# Reading a nanobody's interface with a YCII-related protein

The starting design is a 126-residue nanobody with no reliably modelled position on its target, a bacterial YCII-related domain-containing protein.

Target: MIKYLVLAMRTPAWSDAAIEPHRQWLAAVREAGQLDCTGRFPDGSGGAYVVLAENLDAARELVFTDPIHTSGASDLTIYEWEITG

Starting nanobody: EVQLVESGGGVVQPGGSLRLSCAASGFTFDEAMMHWVRQAPGKGPEWVSSISGRTGKTLYADSVKGRFTISRDNSKNTLYLQMNSLRPEDTALYYCARTEYIDEGGGIVRSSLFYSSQGTLVTVSS

Predicted complex (target, then binder):
């Protein structure tokens, strides 16, 4: 399993109604053993999380089901990154 | 021009069934990751289900798992949602959506969501 950094940056269509579905989705990913950590940016611009997947294609298929994306509330960017710490 | 057109909504009693369709055009449907999203009156959008174009893998929100089935027919460029055992809380405007993404290389993928502005209304009431 490889770690993928996901940035979730709010769009003009952001709604607080997306928060609870997103949290439930994160809990399900964590229960499946595919969630490393999560965080939010204090300025309210968005957040980030780290998922575990076998490759970039698998990470993409998982991450694009996130309700924060599918609701239109945030755009996602997925980074494959080398862990150095 | 990308178009997504939903149909199949209506009024049904609790316990009933409906099948929603989403006709797609203007993009390579076979490769697209497709979603159903719903919005109940006075609530924000709620993700319902997704299906991968590449693998056909399906995912469901817990609230619909076991009752709803997402599927696709690539020969007709059509996405479906079979809804069984419908409940009053399933009442919503249902949209289909497509994730557009750009593989920028170097392990970076950016995304955006495209969905129709219309949707199809499902009302579950006695």

All structures and binding changes here come from computation, and none has been checked by experiment. Numbering runs sequentially along each chain and follows no antibody scheme. Substitutions are always in the nanobody, and each design is built from, and compared with, the best design so far.

## The binding loops

What does R54Y/Y101R/G107A do, trading arginine and tyrosine between CDR2 and CDR3 and replacing a glycine, none with assignable contacts?

Result: It is predicted to impair binding and is set aside. The nanobody still has no settled position, so contacts cannot explain why.

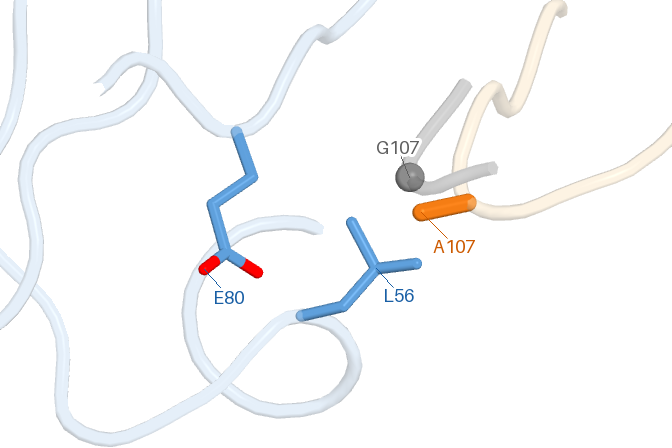
G107A near target L56 and E80, with the old side chain gray, the new one orange and target residues blue. In every panel, a dashed line is a polar contact in that particular model; the text counts only contacts that most of the models share.

Does S112K, adding a positive charge at a CDR3 serine with no known partner, make a difference?

Result: Predicted binding is about the same, and the placement remains uncertain. Serine stays.

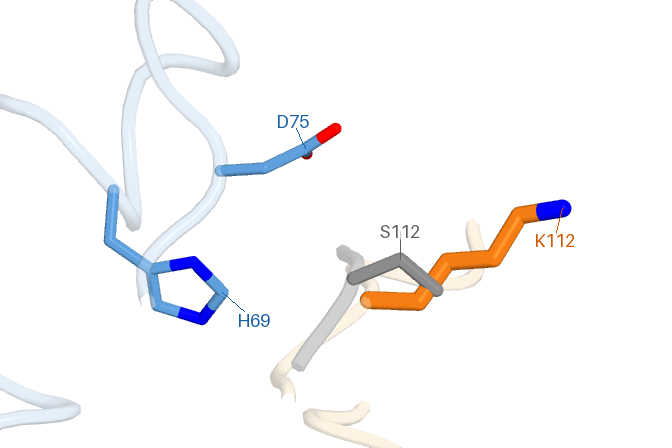
S112K with target H69 and D75.

What about E31D/E100D/G107Y, which shortens two acidic side chains and gives a glycine a ring, again with no contacts to go on?

Result: This design is predicted to bind better, and all three substitutions carry forward. A definite pose appears, with Y107 lying against target E80 and their backbones hydrogen bonded. Neither aspartate holds a steady contact. Y107 may steady CDR3 along the target's strand, although its effect is not isolated.

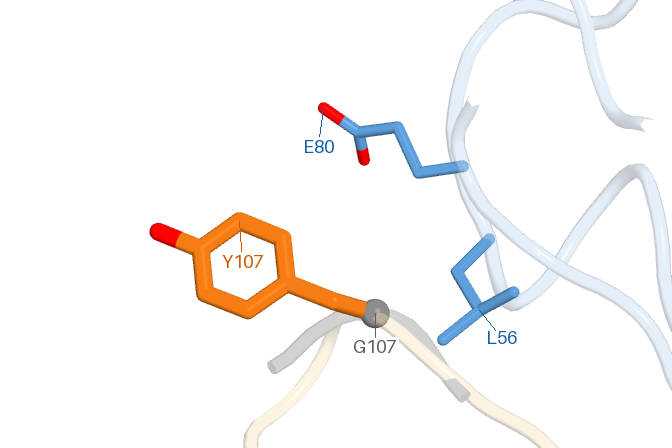
G107Y with target L56 and E80.

## The helical face

Nanobody T99 rests against target F64 and H69 and hydrogen bonds to the histidine. How does the larger, nonpolar side chain of T99L fare?

Result: Predicted affinity is far lower, and the pose becomes uncertain. Leucine cannot make the hydrogen bond and probably crowds a space suited to threonine.

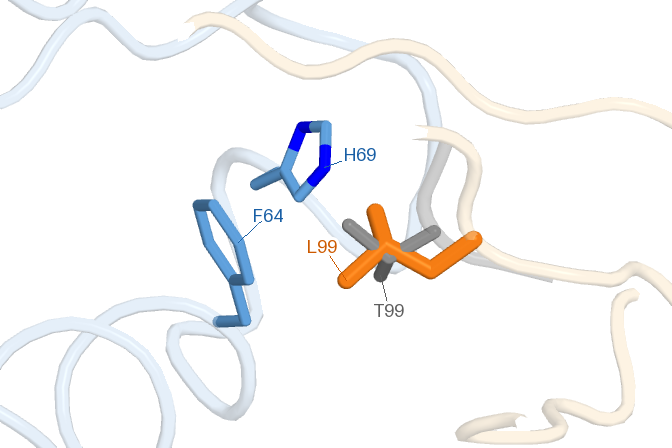
T99L with target F64 and H69.

Two nanobody residues sit near like charges, R54 by target R60 and D103 by target D57. What follows from R54K/D103V?

Result: The pair is expected to help and is kept. K54 forms a salt bridge with target D57, though it remains near R60, while V103 grazes target L56. The new attraction, the removal of an acid near D57, or both could be responsible.

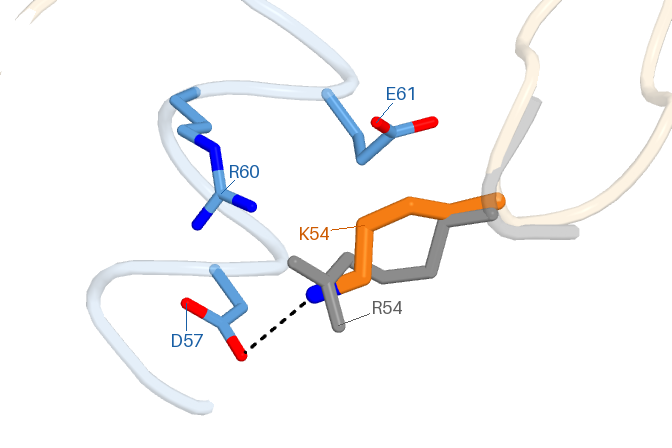
R54K with target D57, R60 and E61.

Nanobody Y101 hydrogen bonds to target R60 and packs against R60 and F64. Its loop partner V109 contacts target L56, F64 and I78, pairing backbones with I78. What happens with Y101F/V109N?

Result: The design scores far below the best so far and has no dependable pose. Phenylalanine lacks the hydrogen-bonding hydroxyl, and asparagine brings a polar amide to a hydrophobic patch. Either could be costly.

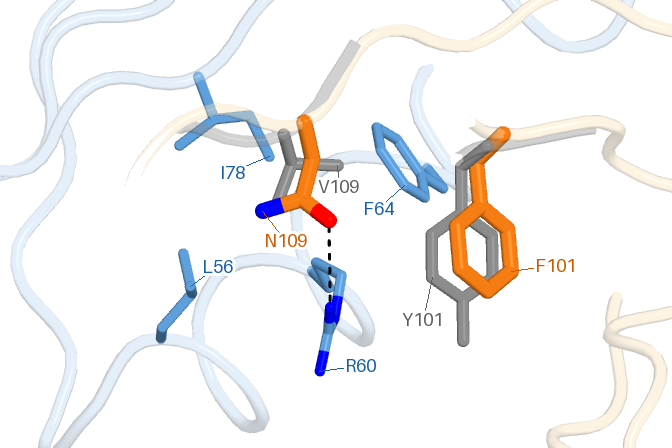
Y101F/V109N with target L56, R60, F64 and I78.

Nanobody V103 only brushes target L56, and its neighbor E104 has no steady partner. Does V103D/E104D matter?

Result: It is predicted to bind worse. D103 again lies near the like-charged target D57, D104 makes no lasting contact, and nanobody R110 loses its packing against target T77. Repulsion may contribute, but so may a shift in the loop.

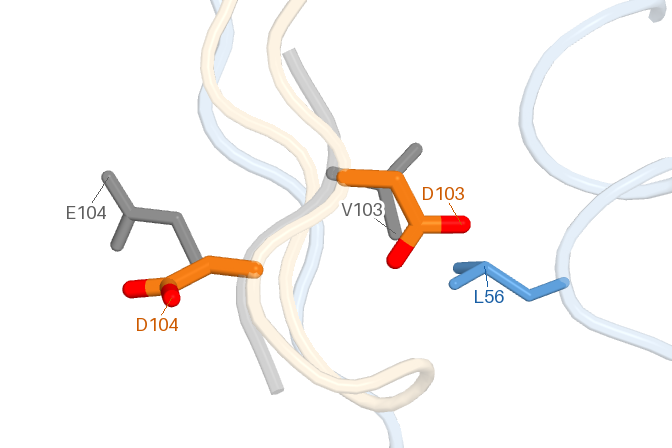
V103D/E104D with target L56.

How does Y101L fare on its own, putting leucine where tyrosine meets target R60 and F64?

Result: It is expected to hurt greatly, and the nanobody can no longer be placed reliably. Hydrophobicity alone seems insufficient here, pointing to a need for the ring, the hydroxyl or both.

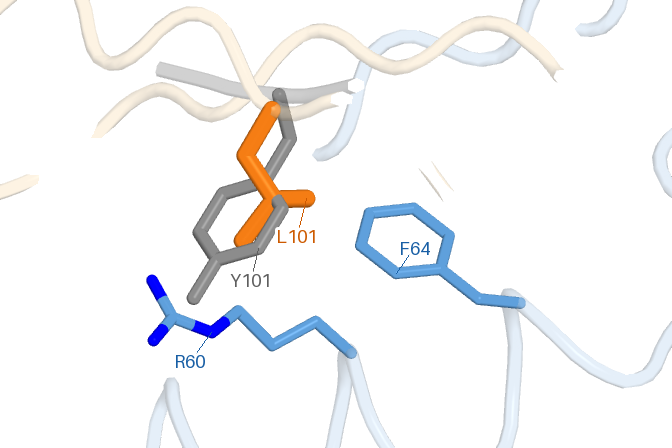
Y101L with target R60 and F64.

## The strands and their surroundings

Nanobody I108 lies against target Y79, R110 against target T77, and L113 against target H69, T70 and G72. What does I108F/R110Y/L113V do?

Result: Predicted affinity is much lower, with no clear pose. Two new rings may fit poorly along the strand, or the branched valine may distort the loop, but these effects cannot be separated.

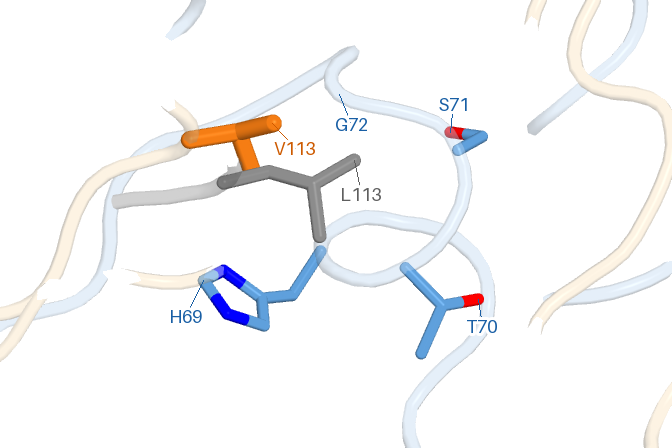
L113V with target H69, T70, S71 and G72.

Nanobody S52 hydrogen bonds to target E61, and Y107 pairs with target E80. Where does S52G/Y107R land?

Result: It scores far below the best design so far. G52 has no steady contact, and R107 only skims target L56, I78, Y79 and E80, without the backbone bond. Nanobody T55 picks up a hydrogen bond to E61, but K54 loses its salt bridge. The new bond apparently cannot offset losses in both loops.

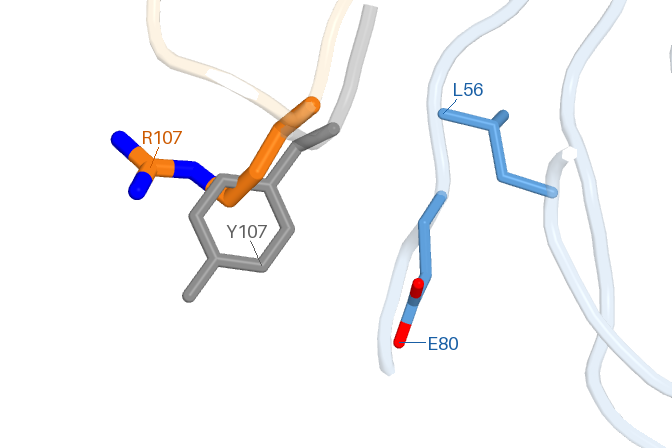
Y107R with target L56 and E80.

Nanobody R110 leans on target T77, while S111 touches target F64 and bonds to the L76 backbone through both its backbone and its hydroxyl. What comes of R110T/S111M?

Result: The pair is predicted to impair binding. T110 barely reaches target L76 and T77. M111 keeps the backbone pairing and packs against target R60, F64 and I78, while contacts shift at nanobody M33, H35, S50 and T99. The added bulk may not repay the lost hydroxyl bond and the looser contact with T77.

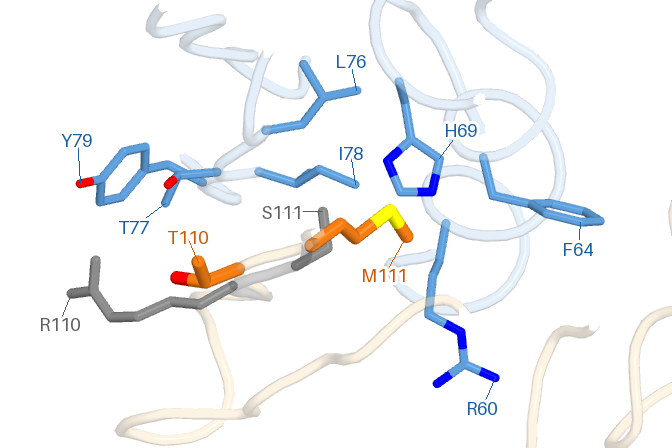
R110T/S111M with target residues including R60, F64, L76, T77 and I78.

What if Y101N/I108M/L113V changes the residues facing target R60 and F64, Y79, and the patch around H69 all at once?

Result: This design is predicted to bind far worse, and its position is unresolved. Losing Y101 is a plausible cause, given Y101L, though the other two substitutions may contribute.

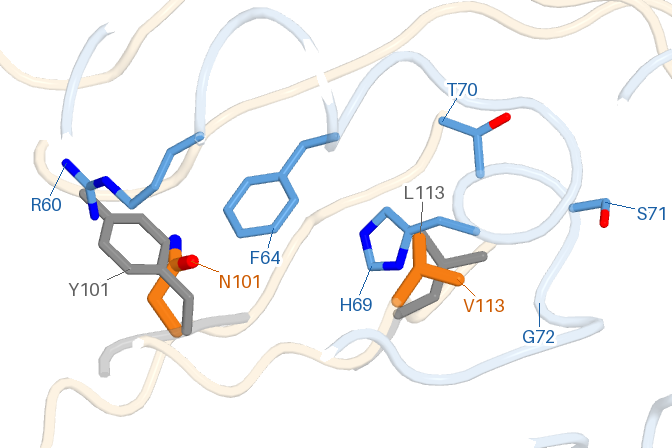
Y101N and L113V with target residues including R60, F64, H69 and T70.

## CDR2 and the flanks of CDR3

At the edge of CDR2, nanobody L59 touches target T65. What does L59Y do there?

Result: It is predicted to improve binding and joins the best design so far. Y59 retains the T65 contact and reaches target E61, packing against it and forming a hydrogen bond. A hydroxyl suits this acidic partner, which likely explains part of the gain. Elsewhere, framework residues V37 and P45 meet target T70 and A17, while nanobody V109 slips off target F64 and L113 off target G72.

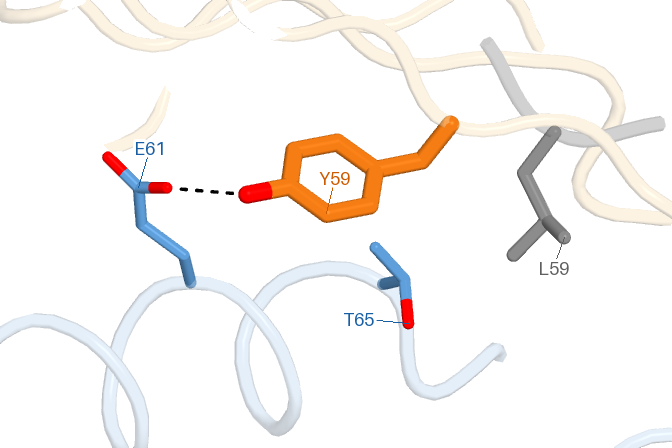
L59Y with target E61 and T65.

S52L/Y107V puts nonpolar side chains in place of the serine bonded to target E61 and the tyrosine lying on target E80. How does it compare?

Result: It is expected to hurt badly, leaving no trustworthy pose. Leucine cannot replace serine's hydrogen bond, and valine offers less packing surface than tyrosine. Either loss could matter.

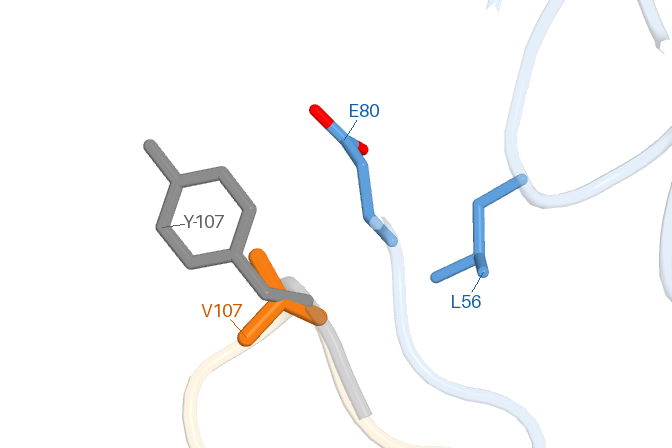
Y107V with target L56 and E80.

Nanobody F29 has no steady target contact, Y101 engages target R60 and F64, and L113 touches target H69 and T70. What about F29S/Y101F/L113F?

Result: Predicted affinity is far lower, and the placement is uncertain. The missing Y101 hydroxyl is again a suspect, but F113 may be too bulky, and S29 may weaken the nanobody's own packing.

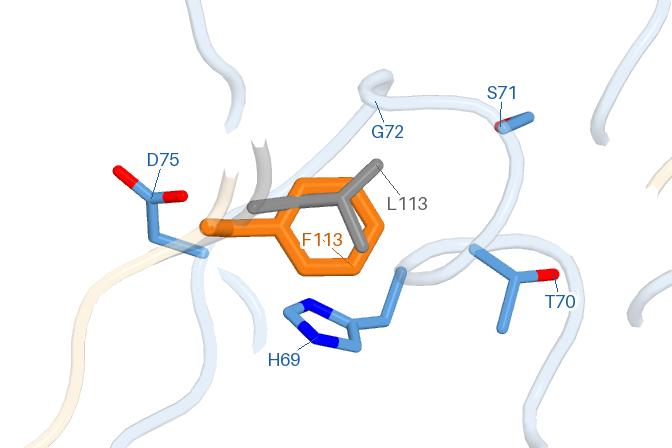
L113F, laid onto the earlier design's pose, with target H69, T70, S71, G72 and D75.

Nanobody I108 contacts target Y79, and V109 now nestles among target L56, R60 and I78. What is the effect of I108L/V109Q?

Result: The design scores far below the best so far and lacks a reliable pose. Leucine is a conservative change, so the likelier cause is glutamine, which, like asparagine earlier, brings an amide to a largely nonpolar site.

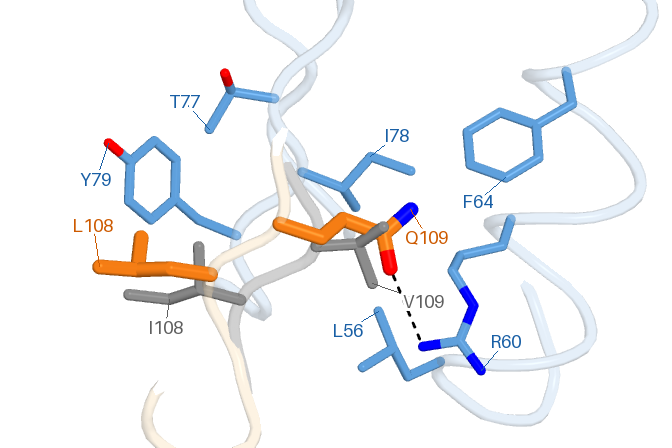
I108L/V109Q with target residues including L56, R60, I78 and Y79.

Nanobody Y107 sits on target E80, and S112 lightly touches target H69 and D75. How does Y107K/S112K fare, with a lysine near each acid?

Result: It is predicted to bind much worse, with no settled pose. S112K alone changed little, albeit in a design that could not be placed, so suspicion falls tentatively on the loss of Y107. A nearby opposite charge does not guarantee a salt bridge.

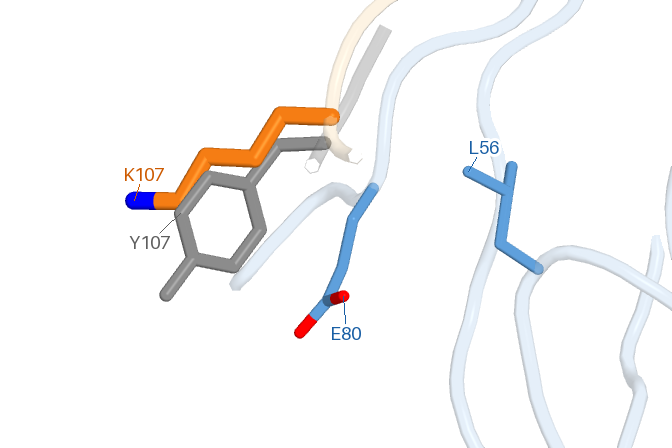
Y107K with target L56 and E80.

Nanobody V103 grazes target L56, and L113 rests on target H69 and T70. What happens when V103D/L113G restores the acid and removes the leucine side chain?

Result: Predicted affinity is higher, and both substitutions are kept. G113 has no steady contact, but neighboring F114 now packs against target H69 and T70. Nanobody V109 regains target F64, while Y115 loses its contacts with target S71. Because D103 again faces the like-charged target D57, the likelier benefit is that glycine lets the loop seat F114, though no design tests L113G alone.

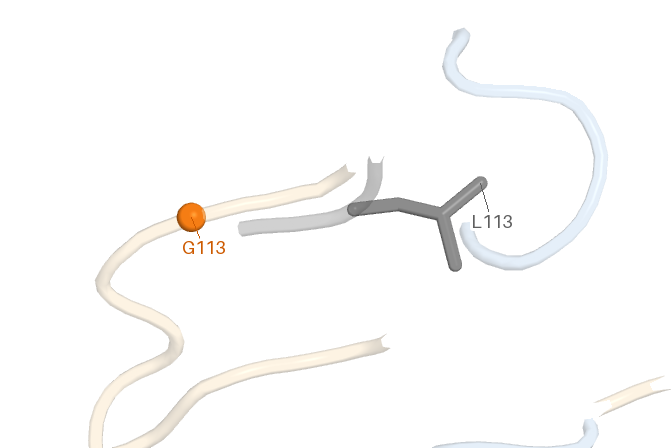
L113G, with the previous nanobody laid onto the new pose and no target residue close enough to draw.

## What the target asks of a binder

That last design is the best overall. It carries E31D/R54K/L59Y/E100D/G107Y/L113G, has a confidently modelled interface, and is predicted to bind far better than the start.

Final nanobody: EVQLVESGGGVVQPGGSLRLSCAASGFTFDDAMMHWVRQAPGKGPEWVSSISGKTGKTYYADSVKGRFTISRDNSKNTLYLQMNSLRPEDTALYYCARTDYIDEGGYIVRSSGFYSSQGTLVTVSS

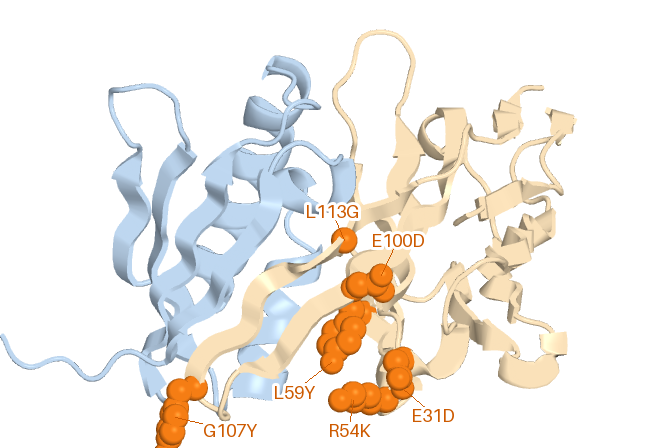
The final complex, with the target pale blue, the nanobody pale orange and side chains that differ from the start as orange spheres.

The predictions favor a CDR3 that runs along the target's strand, with Y107, V109 and S111 pairing backbones with target E80, I78 and L76. The preferred side chains appear to be aromatic at 107, compact and hydrophobic at 109, and small with a hydroxyl at 111. Between them, I108 and R110 cover target Y79 and T77.

On the helical face, they favor packing around target F64, bordered by nanobody hydroxyls: T99 to target H69, Y101 to target R60, and S52 and Y59 to target E61. Glycine at nanobody position 113 seems to let F114 cover target H69 and T70.

They argue most directly against leucine at nanobody position 99 or 101. Less certainly, since these substitutions come in combinations, they disfavor other replacements of Y101, amides at 109, positive charges at 107 and removing the hydroxyl at 52 or 111.